Changing a nanobody against a PAAR domain protein

The target is a PAAR domain-containing protein from Enterobacterales, possibly one domain of a longer chain.

Target sequence: MPVGHFLFQDDKTSCGGVITEGVSDHMHFGRLQACEDHSVTCGKHTGLFKIIGGLPDDFIHGRRIAGTLHSISTCPCRAEFVPSIYTDTYEFLPQQI

The binder is a nanobody of 121 residues, numbered sequentially along the chain rather than by an antibody scheme.

Starting design: EVQLVESGGGLVQAGGSLRLSCAASGRTFSDYAMGWFRQAPGKERTFVARISRRGEIRYYADSVKGRFTISRDNAKNTVYLQMNSLKPEDTAIYYCAAWDDSESGSYTIYWGQGTQVTVSS

Predicted starting complex, target first:
């Protein structure tokens, strides 16, 4: 059973970028929770990019929740995310037919 | 527009197990993420566990990880909480919750009436 980590503002990307946005009224351990379409920087390219992909059918205020198993950066590196809150995890059980 | 009825609470000794059920009535059960909260005497209602609409995503409060398991059966309109290795600090009223967390941006929580769980030492 795959286990993913939730993502938060200030979490890093594999390319040295940083998530710069989170939901202001949704915090875990004092950190703003990140969702799909939240802003992220790239460690190798200038500009502001987005989180793409999110947890299936799990939303905060109309945006899918970001997670290490489901989210990447739109930067040219297509970087993955490095969670900072190691214990804040979710279980993913994909539906099989 | 969803009505939730919890059952399965009771008195149990520490180290024991209980299974809570929450029966939902309404045409849209599969459209809701479901979960459990609890409220100990004199404390605020706190999150316990949540399961996504199709059961693919589950997550838990740190205090119950590895001991509690949430599941759902959409054919029976029921969500379950299996509680193992119970501790006295798990004593609380347990509430079933349904989230209207669709992509439309609504974040409304519907509540059941609660079921008492008491864990004796």
């Amino acid at each position: 059973m795959p286990v993913g980590h939730f993502l938060f503002q200030d979490d890093k990307t594999s390319c040295g970028g940083v998530i710069t946005e989170g939901v202001s009224d949704h915090m875990h351990f004092g950190r703003l929770q990140a969702c799909e379409d939240h802003s992220v920087t790239c460690g190798k390219h200038t500009g502001l990019f987005k989180i793409i992909g999110g947890l299936p059918d799990d939303f905060i205020h109309g945006r899918r929740i970001a997670g290490t198993l489901h989210s990447i950066s739109t930067c040219p590196c297509r970087a993955e995310f490095v969670p900072s809150i190691y214990t804040d995890t979710y279980e993913f059980l994909p539906q099989q037919i | 527009e969803v009505q939730l009825v919890e059952s399965g609470g009771g008195l149990v000794q520490a180290g024991g197990s209980l299974r809570l059920s929450c029966a939902a009535s309404g045409r849209t059960f599969s459209d809701y993420a479901m979960g459990w909260f609890r409220q100990a005497p004199g404390k605020e209602r706190t999150f316990v566990a949540r399961i996504s609409r199709r059961g693919e995503i589950r997550y838990y409060a740190d205090s119950v990880k590895g001991r509690f398991t949430i599941s759902r059966d959409n054919a029976k309109n029921t969500v379950y909480l299996q509680m193992n290795s119970l501790k006295p600090e798990d004593t609380a009223i347990y509430y079933c919750a349904a989230w209207d967390d669709s992509e439309s941006g609504s974040y409304t929580i519907y509540w059941g009436q609660g079921t008492q769980v008491t864990v004796s030492s």

The site combines a target loop, L55 to G62, with a strand and its flanking loops near the C terminus, T87 to Q96. The starting design meets it mostly through CDR2: binder R50 forms a salt bridge with target D58, binder I57 lies against target L55, P56, Y90 and F92, and binder E56 and R58 pair their backbones with target L93 and E91. Every structure and outcome here is computed, not measured. Each variant is made from the best design so far and compared with it.

1. Is the A33R variant worth synthesizing if my goal is tighter binding? Result: Likely yes, as predicted binding improves greatly. The alanine, in CDR1, has no steady contact with the target. Arginine reaches target D58, rests against it in a salt bridge and hydrogen-bonds to the backbone of target F59. A long, positive side chain appears to suit this acidic loop, and CDR2 gains contacts too. A33R is carried forward.

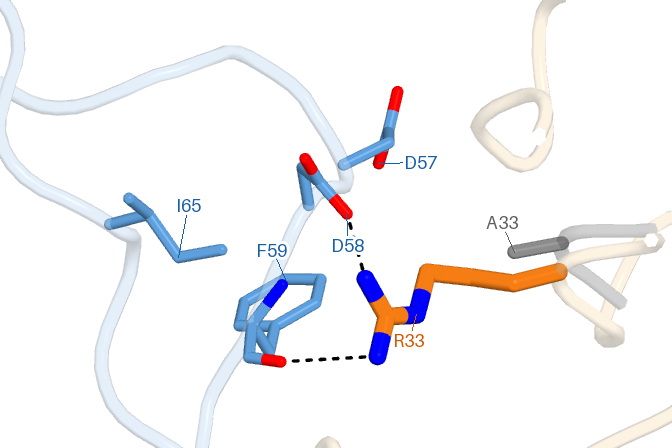
A33R near target D57, D58 and F59, with the old side chain gray, the new one orange and target residues blue. The close-ups each come from a single predicted structure, whose polar contacts are dashed; the text counts only contacts that most of the models share.

2. Is R50K/R53L tolerated without loss of predicted affinity? Result: No, a great deal is lost. Both changes are in CDR2. Lysine keeps the charge of R50 but not its salt bridge to target D58, perhaps because it is shorter. Leucine gives up R53's salt bridge to target D57 and its contact with target F59, leaving a backbone hydrogen bond to D57. Either change could be responsible.

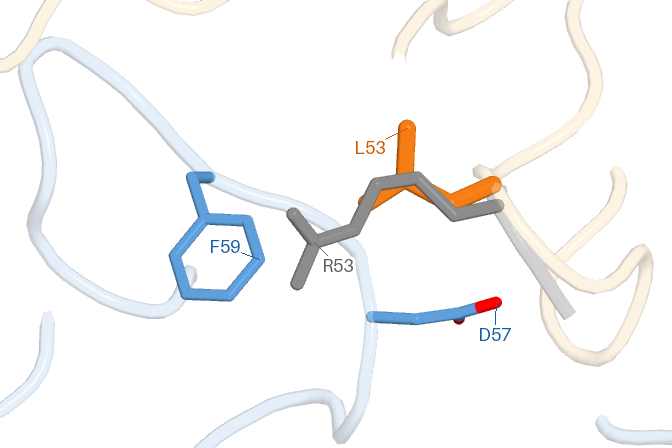
R53L beside target D57 and F59.

3. Does R58D/Y59M weaken the modelled interaction? Result: Yes, severely, and the binder can no longer be placed with confidence. In CDR2, R58 pairs its backbone with target E91, while Y59 touches target F6, D88 and T89 and hydrogen-bonds to D88. Aspartate may be repelled by E91, and methionine lacks the ring and hydroxyl, but the two effects cannot be separated.

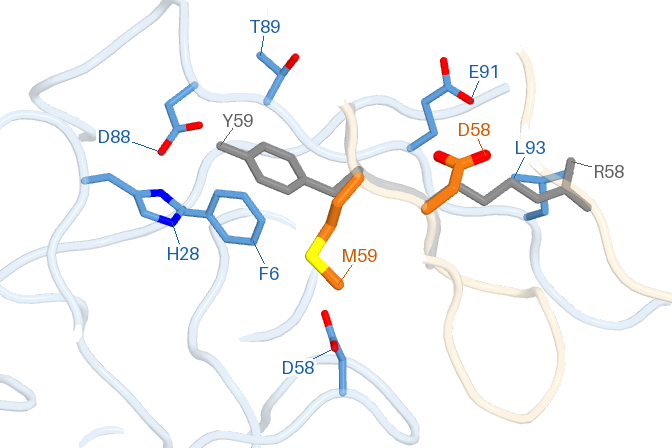
R58D and Y59M laid onto the earlier design's pose, near target F6, D88, E91 and L93.

4. Does the I57M/D101M variant represent an improvement in predicted binding? Result: No, it is a large regression, with no reliable placement on the target. I57 in CDR2 nestles among target L55, P56, D58, Y90 and F92, a mostly hydrophobic patch that flexible methionine may fill less well. D101 in CDR3 touches target F59 and makes backbone hydrogen bonds with target H61 and G62. The loss could come from either site.

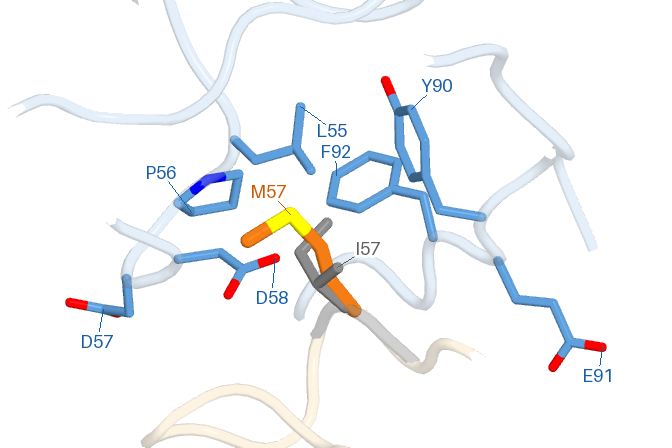
I57M laid onto the earlier design's pose, among target L55, P56, Y90 and F92.

5. Is S52G worth synthesizing for tighter binding? Result: No, it is predicted to bind far worse, and its position on the target becomes uncertain. The CDR2 serine sits against target D57. Glycine removes that side chain and may loosen the loop, although so small a contact hardly explains so large a loss.

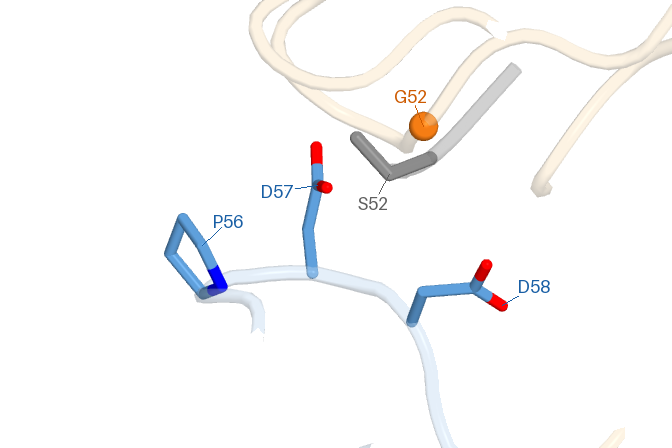
S52G beside target P56, D57 and D58.

6. Is D101R tolerated without loss of computed affinity? Result: No, it drops sharply, and no dependable complex emerges. The aspartate lies along target F59, H61 and G62. Its hydrogen bonds use the backbone, which arginine also has, so the contacts do not explain the drop. Greater bulk or the reversed charge may unsettle CDR3.

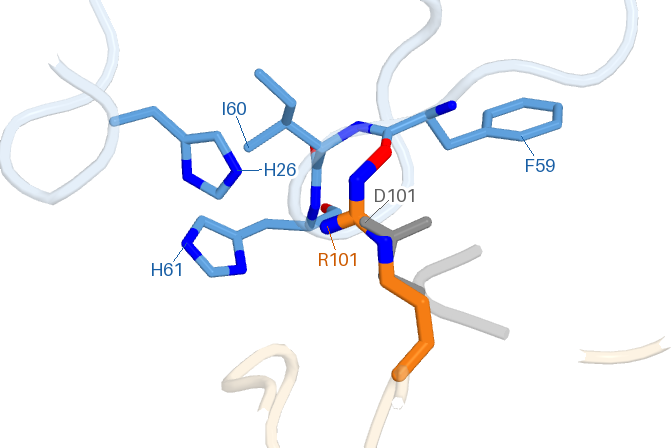
D101R near target F59, I60 and H61.

7. Does D101Y weaken the predicted interaction? Result: Yes, greatly, again leaving the binder without a trustworthy position. A ring might seem a good neighbor for target F59, but neutral tyrosine fares as poorly as arginine. This suggests that size, or the loss of the aspartate itself, matters more than an added positive charge.

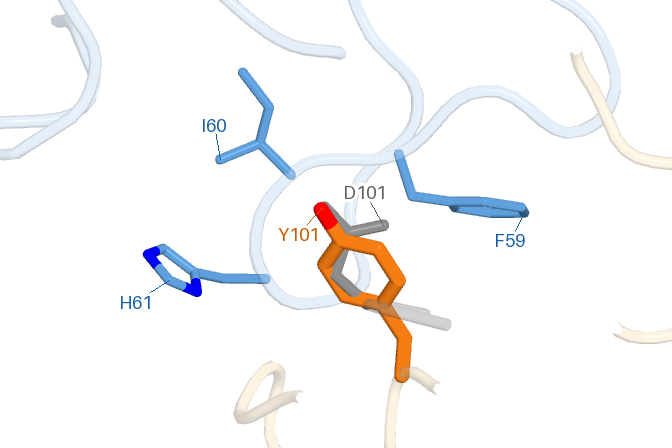
D101Y laid onto the earlier design's pose, near target F59, I60 and H61.

8. Does I57N/R58H improve modelled binding? Result: No, it is a major setback, and the arrangement of the complex is unresolved. Asparagine would put a polar amide against target L55, Y90 and F92, where isoleucine offers a hydrophobic surface. Histidine shortens the side chain that rests on target L93. The first mismatch is chemically clearer, but neither change is tested alone.

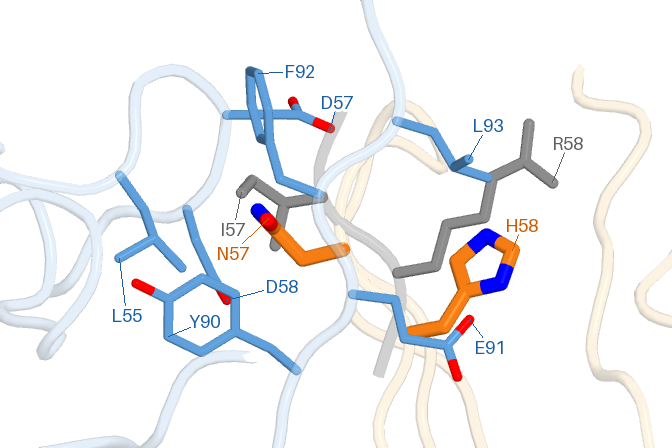
I57N and R58H near target L55, Y90, E91, F92 and L93.

9. Is R33I worth making if I want tighter binding? Result: No, predicted binding is much poorer, with no convincing fit to the target. Isoleucine can supply neither arginine's salt bridge to target D58 nor its hydrogen bond to the target F59 backbone. Hydrophobic bulk seems to be no substitute for these polar contacts.

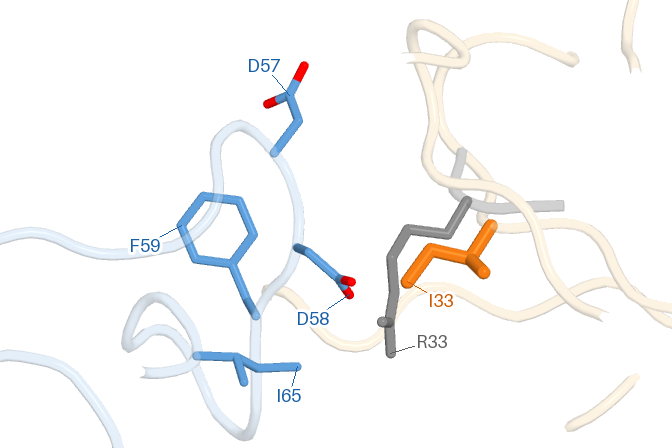
R33I near target D57, D58 and F59.

10. Is R54T tolerated without loss of predicted affinity? Result: No, the loss is large. This CDR2 arginine lies against target D57 and forms a salt bridge with it, whereas the short, neutral threonine only grazes it. Binder D101 also loses its backbone bond to target H61, suggesting that the disturbance spreads along the loop.

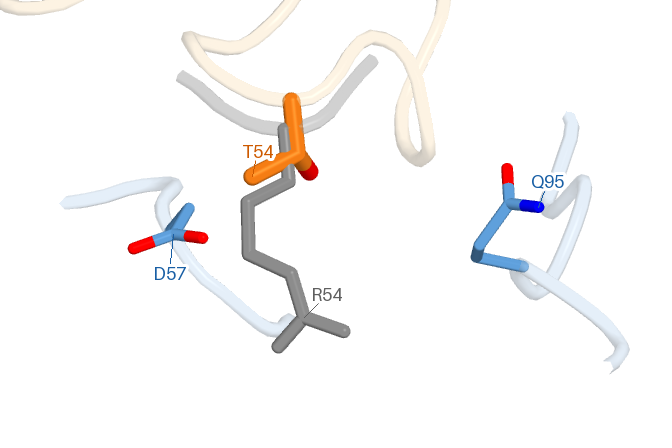
R54T near target D57 and Q95.

11. Does S52G/E56L weaken the computed interaction? Result: No, it plainly tightens. Binder E56 holds a negative charge close to target D57. Leucine removes that charge, fits against target P56, D57 and P94, and keeps the backbone pairing with target L93. Glycine only brushes D57. Binder R53 and R54 trade their salt bridges to D57 for backbone hydrogen bonds. Since S52G alone does badly, E56L makes the difference in the glycine background, plausibly by relieving repulsion; whether glycine helps is unknown. Both changes are carried forward.

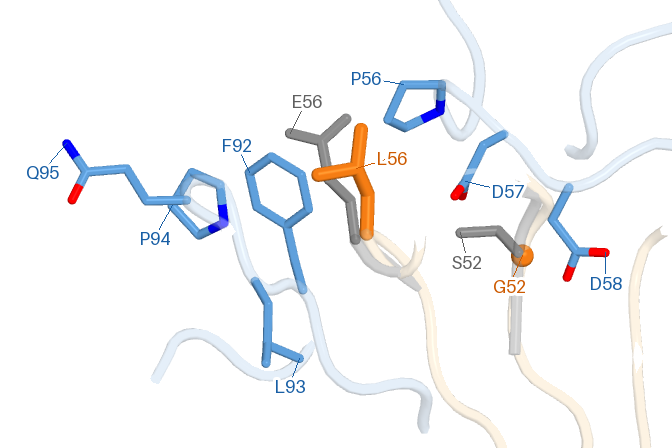
S52G and E56L near target P56, D57, L93 and P94.

12. Does R33K represent an improvement in predicted binding? Result: No, it is about the same. Lysine keeps the salt bridge to target D58 and the hydrogen bond to the target F59 backbone, though it lies less snugly against D58. A positive group with enough reach therefore seems to be what counts here. Arginine stays.

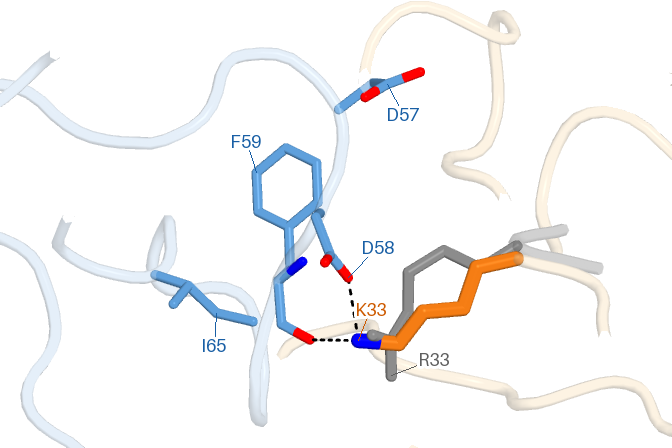
R33K near target D57, D58 and F59.

13. Is R33F/Y59W worth synthesizing for tighter binding? Result: No, it is expected to bind far worse, and the complex is poorly defined. Phenylalanine removes the charge facing target D58. Tryptophan enlarges a ring that fits against target F6, H28 and D88, and drops the hydroxyl available to bond with D88. Given R33I, the first change might suffice, so this says little about tryptophan.

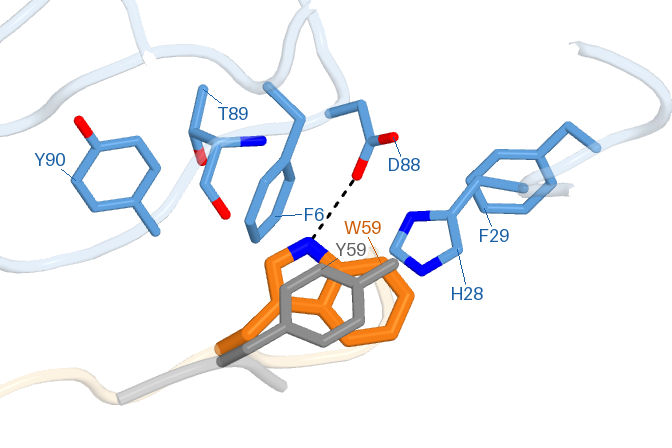
Y59W near target F6, H28 and D88.

14. Is R50Y/R54T tolerated without loss of modelled affinity? Result: No, it falls steeply, and the binder finds no clear resting place. Tyrosine cannot reproduce R50's salt bridge to target D58. Threonine shortens R54, which now lies against target D57 and bonds through its backbone to target D57 and Q96. R54T is harmful alone in the earlier background, so tyrosine's share is unclear.

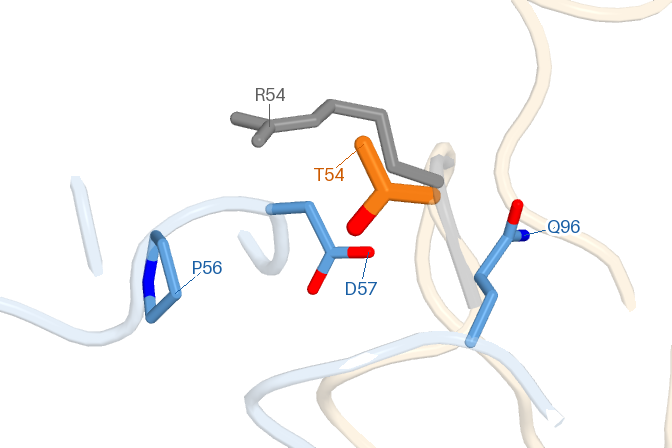
R54T laid onto the earlier design's pose, near target P56, D57 and Q96.

15. Does R33A/L56T weaken the predicted interaction? Result: Yes, by a wide margin, with the binder's placement in doubt. Returning to alanine removes R33's link to target D58 and F59, while threonine offers target P56 and P94 less hydrophobic surface than leucine. Both changes alter positions involved in earlier gains, and both may contribute.

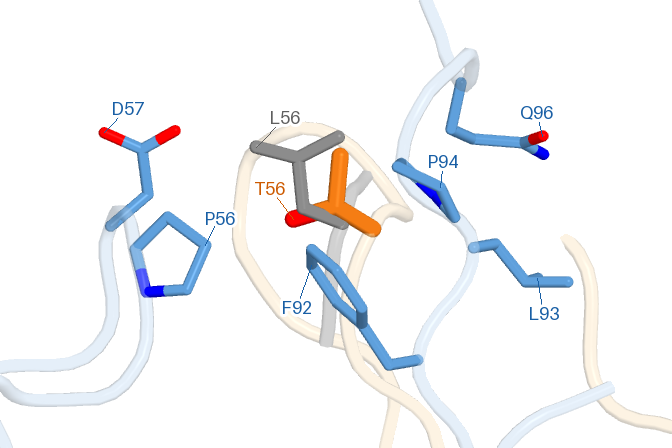
L56T near target P56, D57, L93 and P94.

16. Does G52S/R54S improve computed binding? Result: No, it regresses markedly. Both serines hydrogen-bond to target D57, but binder R53 loses its backbone pairing with D57 and its contact with target F59, and binder G55 loses its bond to D57. The new bonds apparently do not make up for the disturbed loop. Because R54 is shortened too, the result does not prove that position 52 needs glycine.

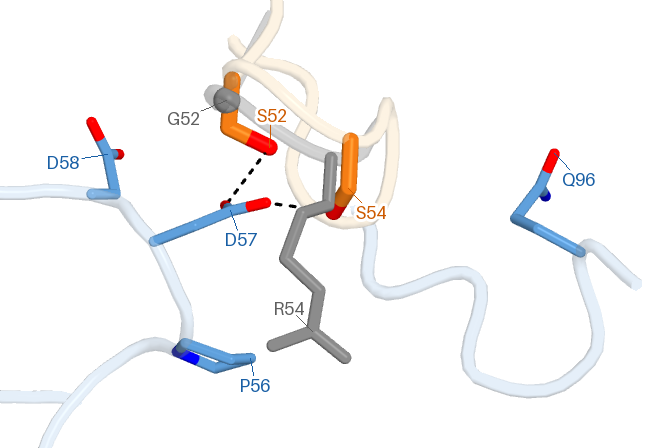
G52S and R54S near target P56, D57, D58 and Q96.

17. Is I57L/Y107M worth making for tighter binding? Result: No, the prediction is far worse and gives no credible binding position. Leucine keeps isoleucine's size but branches differently, which may matter among target L55, P56, Y90 and F92. In CDR3, methionine replaces the ring that leans on target H61. Either change could account for the result.

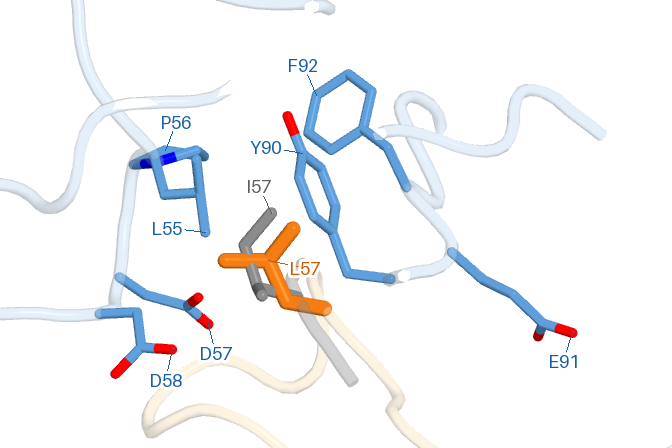
I57L laid out among target L55, P56, Y90 and F92.

18. Is D101I/S106N tolerated without loss of predicted affinity? Result: No, it is plainly lower. These CDR3 residues make only faint contacts, D101 with target F59 and G62, and S106 with target H61. Isoleucine still skims F59, while asparagine has no lasting contact. Binder R33 and R53 loosen their hold on the target's acidic loop, so the effect may be indirect.

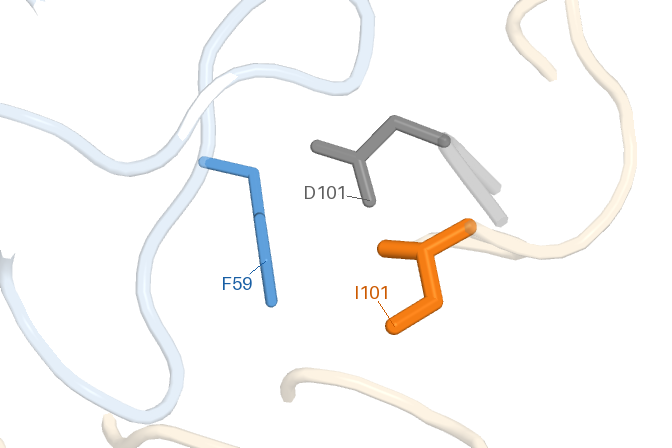
D101I beside target F59.

The best design overall is the one from variant 11, carrying A33R/S52G/E56L. It is predicted to bind far better than the start, with a confidently modelled interface.

Final design: EVQLVESGGGLVQAGGSLRLSCAASGRTFSDYRMGWFRQAPGKERTFVARIGRRGLIRYYADSVKGRFTISRDNAKNTVYLQMNSLKPEDTAIYYCAAWDDSESGSYTIYWGQGTQVTVSS

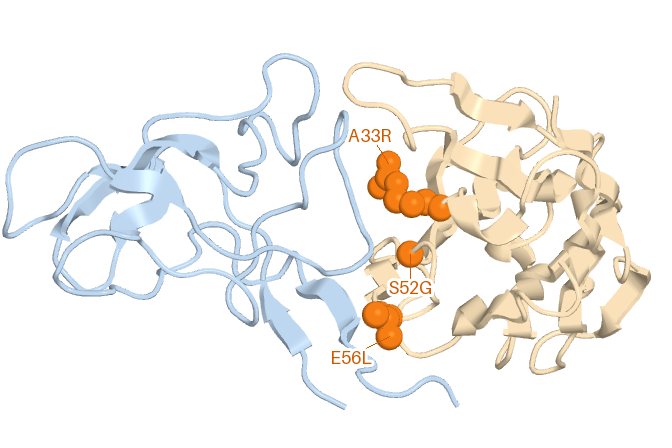
The whole final complex, with the target pale blue, the binder pale orange and the side chains that differ from the start as orange spheres.

What does this target want from a binder? The predictions favor positive charge around target D58, supplied by arginine or lysine at binder position 33 together with R50. Around target D57, they favor backbone hydrogen bonds from binder residues 53 to 57, a long arginine at 54, and leucine in place of glutamate at 56. Glycine at 52 is supported only alongside that leucine.

Binder I57 covers the hydrophobic patch of target L55, P56, Y90 and F92. Binder R58 pairs with target E91 through both backbone and charge, Y59 reaches target F6, H28 and D88, and Y107 meets target H61. The predictions favor keeping these, along with R50 and R53, though all are changed only in pairs. They disfavor an uncharged residue at 33, a short one at 54, and a bulky replacement for D101, whose importance the contacts leave unexplained.